# Designing a minibinder for a methyltransferase small domain-containing protein

Target sequence: MMENNSNHYYSKFPDANVKIHTISESLRRHLYIFKTITGVFSYKRLDLGTKVFIENIYIPEETSNLLDLGCGYGPIGIVLSYESPQSSVYLIDINKRAVWCTRENVKLNLQERKKNIYSLSGNYFEPIKNKHLKFDGIYMNPPLRQGRKEFLKVMHDISSYLKTNGSFQFVIKKKMGAAYILKYFKDTFPDENIEIICKRSGYWVFKCFHQL

Starting binder: QIVFNFDYSLPIFSKEDLLRFIRALDYLVEDLTLEDLGKAKGYLAAYVKKKKSSGSGKTVAVSEEEVDKASEKVDLSKYSSKEDLLEEIKKEFI

Here is the predicted structure of the unmutated complex.
């Protein structure tokens, strides 16, 4: 009797309270099925902010280098790879359960595309800081429940990881300070561009650093 | 063990979505139960029936009730293994 991937996971992470789930979703008019696991952000359903983000972001059709920062179980980066099939996509999360889910979901949703997809474990840019990597697009749904301090650090670091004409796109729940973040960006980076791509369902989607 | 929570009310936009669903069943087969595959077969049957009546190029969604009814018609005792049922799904819907 062959052991399946779920049984293999349990033998590596023996915790009786860990459960594997699937989530299904239609994103940009394509079907996705994601494995999730207890302890991963939004493991029971796709976060509404993430859905609003995926549906409304700019995704390049041309060959690009893209980063999903804080990817969770990988929905943003997986959609990026599907919609931009010639692009390289990096997915980074500090949560090892999330990284396991992302790697499973790449296999589940993107079988032919695996060699241009890089799933890494680490805190924000740490896994890539010494690799001389720069991106045409960086994408993030930041964790704001503990405040915005860490996100503001990311905003200050982002230009070190963007190519010329590259952009940073992110989503902020209005109630978690979307207007504050807009003002902060304009005050801190007065020579740089930021635009609101959409306001939907209580979320603001931003694109910044791009050339006009 | 896995909890297979597919939202069968999601619209299918294209043949590629249908193939993606079947490929997902194939990838997950070790994690799925015979009952999960029976429900998936029922879903595909309900989808195909509804697609034929709604015409080419249209988005089709089935209801949970339609899936449940179609799933009840799947005779699981016909299949010696999950792999046998999966191969039948592939033959019938690909």
């Amino acid at each position: 009797m062959m052991e399946n991937n779920s049984n293999h996971y349990y033998s590596k992470f023996p915790d009786a309270n860990v459960k594997i789930h699937t989530i299904s979703e239609s994103l940009r008019r394509h079907l996705y099925i994601f494995k999730t696991i207890t302890g991963v952000f939004s493991y029971k359903r796709l976060d509404l902010g993430t859905k609003v983000f995926i549906e409304n972001i700019y995704i390049p059709e041309e060959t690009s280098n893209l980063l999903d920062l804080g990817c969770g179980y990988g929905p943003i980066g997986i959609v990026l790879s599907y919609e931009s099939p010639q692009s390289s996509v990096y997915l980074i999360d500090i949560n090892k359960r999330a990284v396991w889910c992302t790697r499973e979901n790449v296999k589940l949703n993107l079988q032919e595309r695996k060699k241009n997809i890089y799933s890494l474990s680490g805190n924000y840019f740490e896994p890539i800081k010494n690799k001389h990597l720069k991106f045409d697009g960086i994408y993030m749904n930041p964790p704001l429940r503990q405040g915005r301090k860490e996100f503001l650090k990311v905003m200050h670091d982002i230009s070190s990881y963007l190519k010329t004409n590259g952009s940073f796109q992110f989503v902020i729940k209005k109630k978690m300070g979307a207007a504050y973040i807009l003002k902060y960006f304009k005050d801190t980076f007065p020579d740089e561009n930021i635009e609101i791509i959409c306001k939907r369902s209580g979320y603001w989607v931003f694109k910044c650093f791009h050339q006009l | 063990q896995i909890v297979f929570n597919f939202d069968y009310s999601l619209p299918i936009f294209s043949k590629e979505d249908l193939l993606r669903f079947i490929r997902a069943l194939d990838y997950l087969v070790e994690d799925l139960t015979l009952e999960d595959l029976g429900k998936a077969k029922g879903y595909l049957a309900a989808y195909v029936k509804k697609k034929k009546s709604s015409g080419s190029g249209k988005t089709v969604a089935v209801s949970e009730e339609e899936v449940d009814k179609a799933s009840e018609k799947v005779d699981l005792s016909k299949y010696s293994s999950k792999e046998d049922l999966l191969e039948e799904i592939k033959k019938e819907f690909i």

All structures and binding outcomes here are computed predictions, with no experiment behind them.

## F6N/D7S

What happens when two binder loop residues become small, neutral and polar?

Result: F6N/D7S scores far below the starting sequence, which remains the parent. Binder F6 lies against target S24, L31 and I33, and D7 hydrogen-bonds to S24 through its backbone. The mutant cannot be placed reliably, perhaps because asparagine suits that largely nonpolar patch poorly.

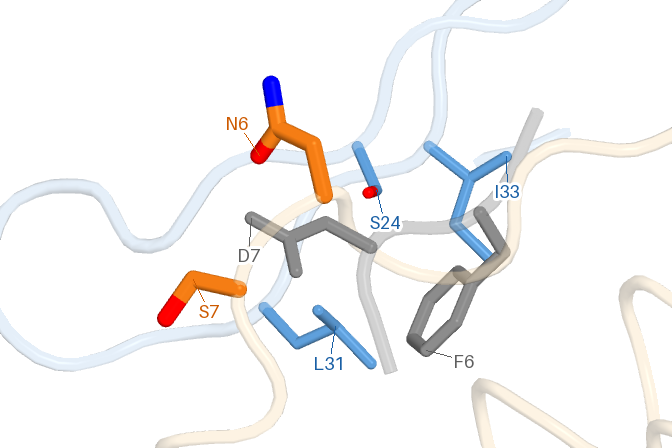
F6N/D7S overlaid on the parent's pose, with old side chains gray, new ones orange, and target S24, L31 and I33 blue. Only one of the repeated predictions is pictured each time, with dashes for its possible hydrogen bonds; the text follows the consensus of the predictions, so the two can differ.

## I2L/F4L/D17L

Can leucine serve at two strand positions and one in the binder's first helix?

Result: I2L/F4L/D17L is expected to hurt badly, and no dependable complex emerges. In the parent, I2 touches target I20 and T22, F4 touches T22, and D17 hydrogen-bonds to the backbone of target L31. A leucine side chain cannot make that bond, though any of the swaps could be responsible.

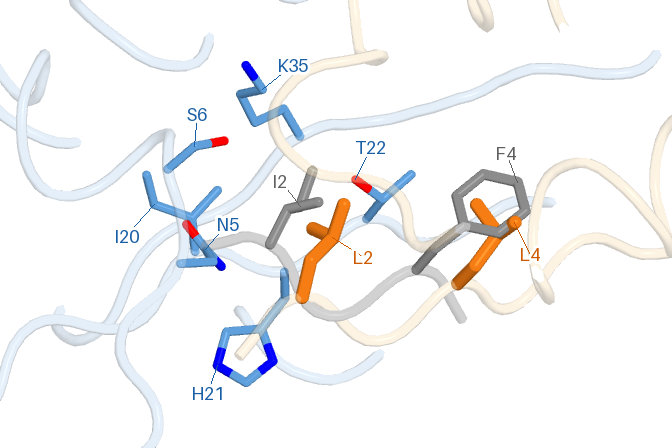
I2L/F4L beside target I20, H21 and T22.

## N5D/Y27I

How does an acidic loop residue combine with a smaller helix side chain?

Result: N5D/Y27I scores about level with the parent sequence and is not kept. Binder position 5 still bonds to target T22 through its backbone. I27 retains target L108 but loses tyrosine's contacts with N5, E104 and K107, while binder R23 gains a hydrogen bond to target L110.

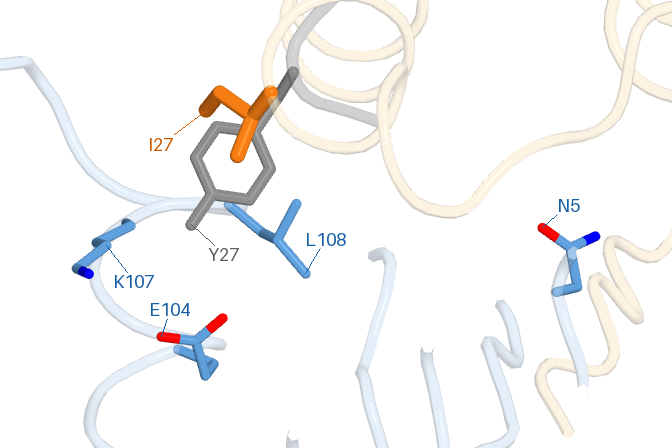
Y27I with target N5, E104, K107 and L108.

## F6I/K52A

What follows from isoleucine in the binder's loop and alanine in its second helix?

Result: Predicted binding is stronger with F6I/K52A, which becomes the parent sequence. I6 keeps target S24 but leaves L31 and I33. Binder L10 now reaches L31, and binder Q1 and N5 pair backbones with target I20 and T22. Position 52 has no lasting contact either way, so the smaller I6 may be letting the strand settle, but neither swap is tested alone.

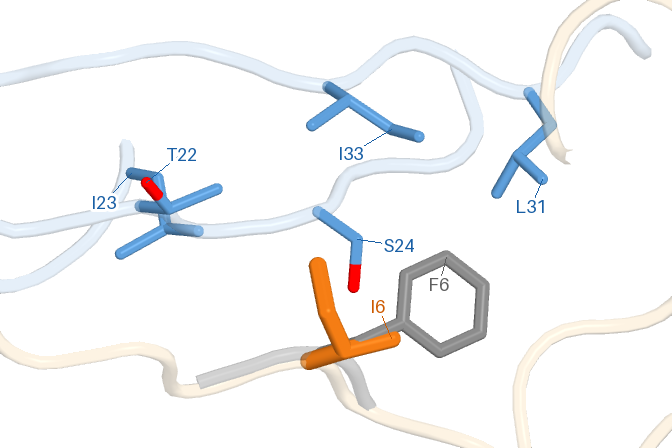
F6I among target S24, L31 and I33.

## F13Q/L28T

Can polar residues replace two hydrophobic ones?

Result: F13Q/L28T is computed to be unfavorable and is dropped. Binder Q13 hydrogen-bonds to target S26 and R29 but loses the ring's contact with H30. T28 gives up leucine's packing against target K35 and L108. The new bonds may not repay the lost nonpolar contact.

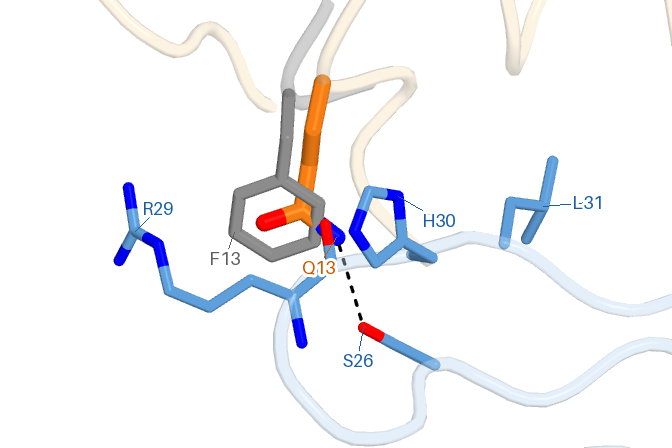
F13Q near target S26, R29 and H30.

## L10V/E16K

What do a shorter loop side chain and a charge reversal do?

Result: L10V/E16K is expected to be a much weaker binder, and its placement is uncertain. The parent's L10 rests against target S24, E25 and L31, and its E16 hydrogen-bonds to target Y82. Valine may lack the reach, and charged lysine cannot accept a hydrogen bond.

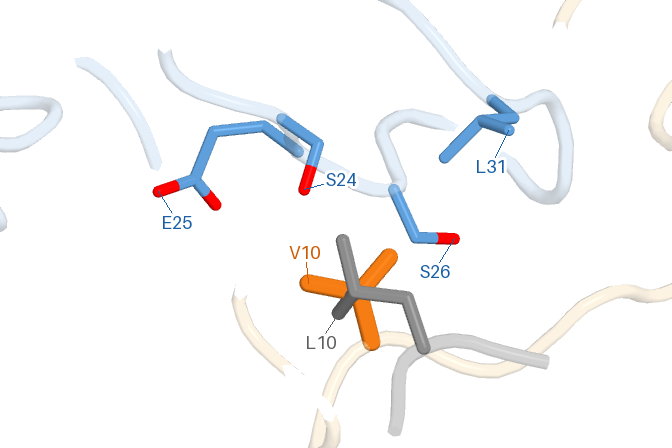
L10V beside target S24, E25 and L31.

## Q1E/Y27E

How does glutamate fare at the binder's tip and in its first helix?

Result: Q1E/Y27E scores far below the parent sequence, with no trustworthy binding mode. Binder Q1 bonds through its backbone, which glutamate shares. Y27 spreads over target M2, E3, N4, K107 and L108 and bonds to E104, so an acid here might both lose packing and be repelled.

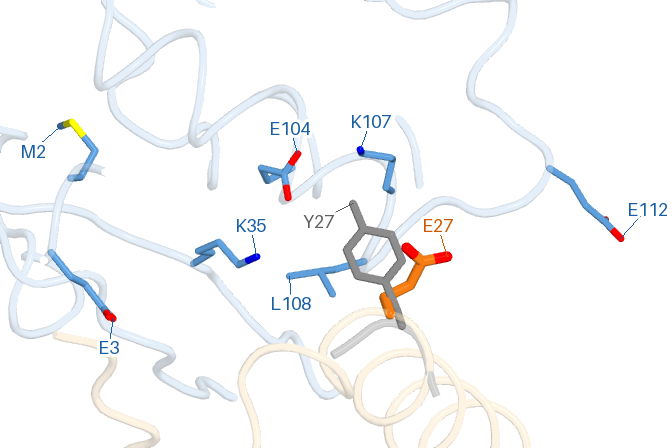
Y27E with target E3, E104, K107 and L108.

## V3I/F13Y/Y27I

What if Y27I accompanies small additions at binder positions 3 and 13?

Result: V3I/F13Y/Y27I is expected to help and is carried forward. I3 preserves the strand pairing and adds target K19 to its H21 contact. Y13 stays against target R29 but leaves H30, and I27 touches only target L108. Y27I appeared earlier in a neutral mutant, which hints that the other swaps contribute.

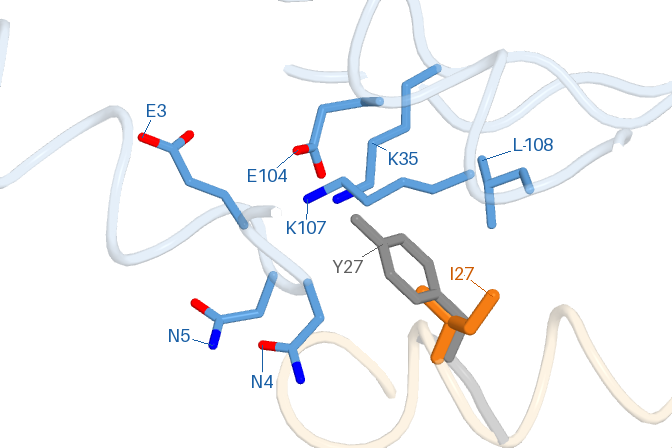
Y27I near target N4, E104, K107 and L108.

## Q1E/N5D/E16D

What comes of two added acids and one shortened acid?

Result: Q1E/N5D/E16D scores above the parent sequence and replaces it. Binder E1 adds a backbone bond with target V18 and touches K19, whose charge may suit it. D5 still pairs with target T22, and D16 keeps the bond to target Y82 with less packing. Binder Y13 and T59 gain hydrogen bonds to target S26 and R29, respectively. The credit cannot be divided among the swaps.

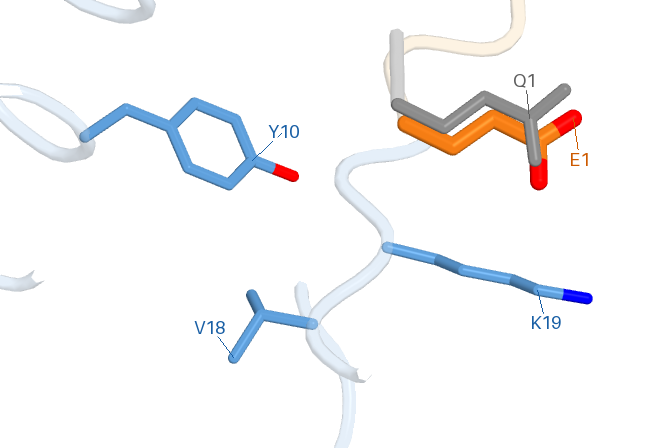
Q1E beside target Y10, V18 and K19.

## I2V/V48A/G57D

Does trimming two side chains and adding a loop acid matter?

Result: Predicted binding is essentially unchanged with I2V/V48A/G57D, so the parent stays. Binder position 2 leaves target Y10 and only grazes I20. Positions 48 and 57 make no persistent target contact before or after.

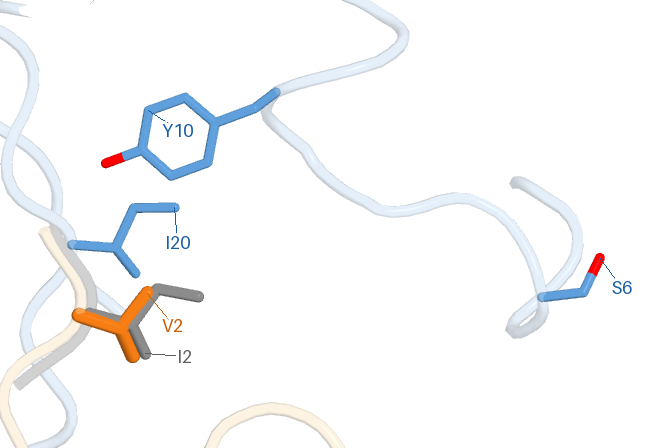
I2V with target S6, Y10 and I20.

## D5Q/D7H/I27Y

What happens when two loop acids go and tyrosine returns?

Result: D5Q/D7H/I27Y is computed to be strongly unfavorable. Both loop positions keep their backbone bonds, Q5 adds a bond to target H21, and Y27 regains target N5, E104 and K107. However, binder R23 loses its bonds to the backbone of target K107 and L110, and binder Y13 leaves target H30. These losses, or the removed charges, may outweigh the gains.

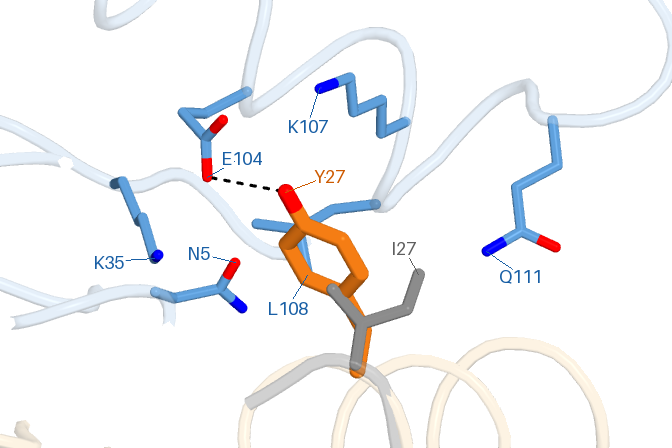
I27Y among target N5, E104, K107 and L108.

## I2V/G38K

How does I2V fare alongside a lysine in the binder's second helix?

Result: I2V/G38K is expected to be a stronger binder and becomes the parent sequence. V2 again trades target Y10 for a faint touch of I20, and position 38 has no consistent target contact. The contacts do not explain this gain.

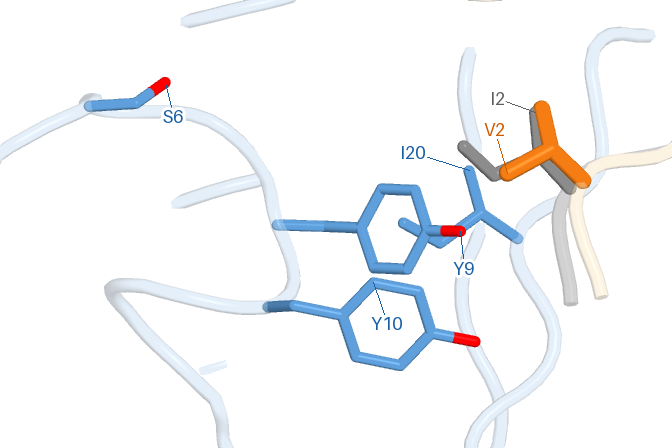
I2V near target Y9, Y10 and I20.

## E1M/F21I

Can methionine and isoleucine stand in for an acid and a ring?

Result: Predicted binding is far weaker with E1M/F21I. Binder M1 keeps the backbone pairing with target I20 and adds a bond to Y10. Binder position 21 shifts from target I33 to L31, so lost cover over I33 is one plausible cause, and the lost charge another.

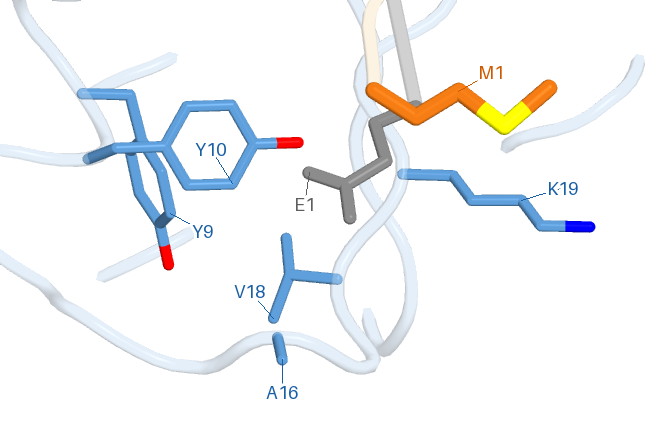
E1M beside target Y10, V18 and K19.

## D26G/T59P

What do a helix glycine and a loop proline bring?

Result: D26G/T59P scores below the parent sequence. Binder P59 loses threonine's hydrogen bond to target R29, and binder Y13 lets go of target S26. Position 26 has no regular partner on the target, though glycine could loosen the helix.

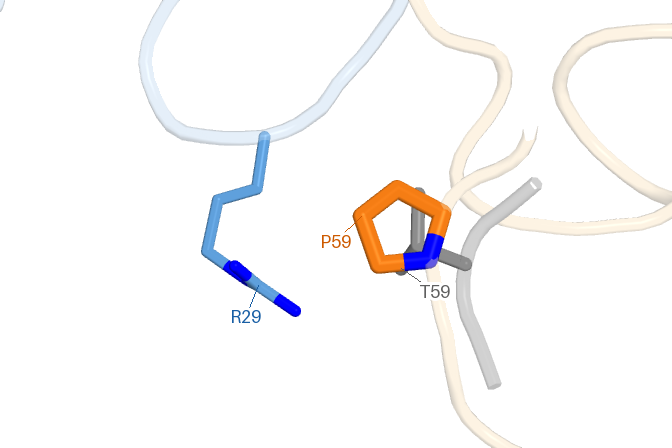
T59P with target R29.

## D17Y/A24F

How do two more aromatic rings sit on the binder's first helix?

Result: D17Y/A24F is expected to hurt greatly. Binder A24 touches just target I33, whereas F24 also reaches L31, Y32, L108 and N109. Y17 loses aspartate's bond to the target L31 backbone, and binder I6 and L10 shed contacts. The added bulk may displace its neighbors.

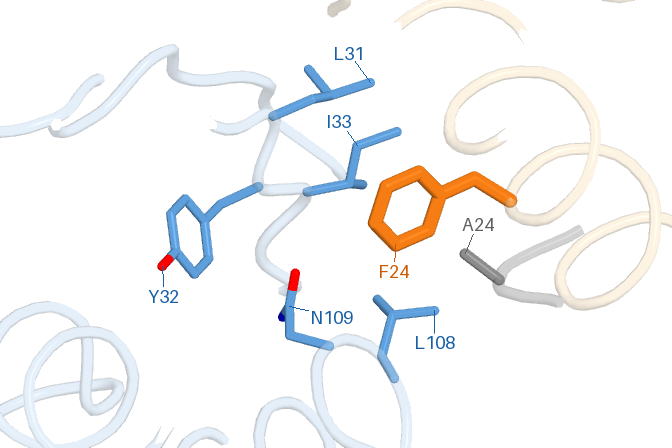
A24F among target L31, I33 and L108.

## L10A/P11M

What if one loop residue shrinks while the next grows?

Result: L10A/P11M scores far below the parent sequence. Binder A10 keeps target S24 but loses E25 and L31, and binder I6 leaves target I33. M11 gains a backbone bond to target S26, which apparently cannot offset the lost packing or proline's lost rigidity.

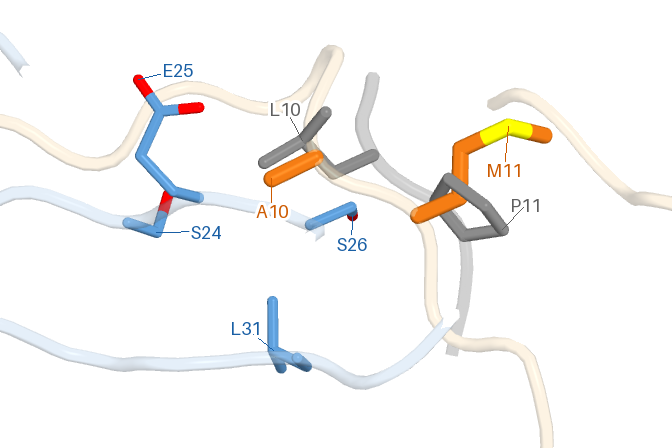
L10A/P11M beside target S24, E25, S26 and L31.

## E1L/F4S/D31I

What happens when two acids turn hydrophobic and a strand ring becomes serine?

Result: E1L/F4S/D31I is computed to be highly unfavorable. Binder L1 still pairs with target I20, and binder position 31 remains marginal. S4 only brushes target T22, where phenylalanine rested, and binder I6 loses target I23, S24 and I33. This suggests a less securely seated strand and loop.

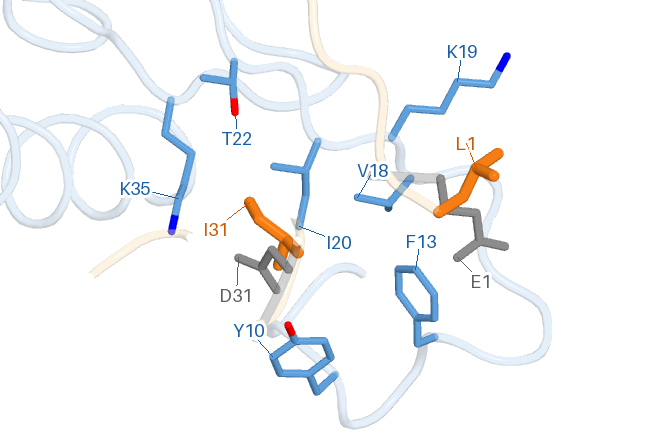
E1L/D31I with target K19, I20, T22 and K35.

## The final design

The I2V/G38K mutant is the best overall, with predicted binding far stronger than at the start. It carries Q1E/I2V/V3I/N5D/F6I/F13Y/E16D/Y27I/G38K/K52A.

Final sequence: EVIFDIDYSLPIYSKDDLLRFIRALDILVEDLTLEDLKKAKGYLAAYVKKKASSGSGKTVAVSEEEVDKASEKVDLSKYSSKEDLLEEIKKEFI

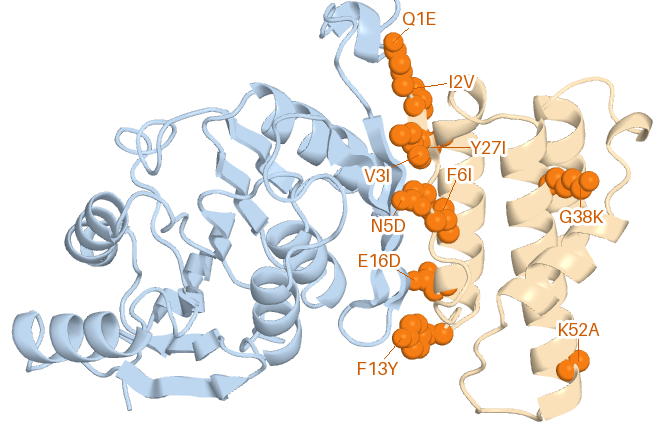
The final complex, with the target pale blue, the binder pale orange and changed side chains as orange spheres.

## What this target wants

The predictions favor a binder whose backbone, at positions 1, 3, 5 and 7, hydrogen-bonds along target I20, T22 and S24. Hydrophobic side chains support this pairing: binder I3, F4, I6 and L10 cover that strand, F21 and A24 meet target I33, and I27 and L28 meet target L108.

Around this core, the favored design uses polar groups. Binder acids D16 and D17 bond to target Y82 and the L31 backbone, respectively, while arginines R20 and R23 reach the target backbone at L31, K107 and L110. Hydroxyl-bearing Y13 and T59 engage target S26 and R29.

The predictions disfavor mutants that put small or polar residues at binder positions 4, 6 or 10, remove the acid at 16 or 17, take the ring from 13 or 21, add bulk at 24, or place an acid at 27. Each of these swaps came with others, so each warning is an inference. Extra contacts alone are a poor guide, since several mutants gain them while disturbing existing ones and score lower.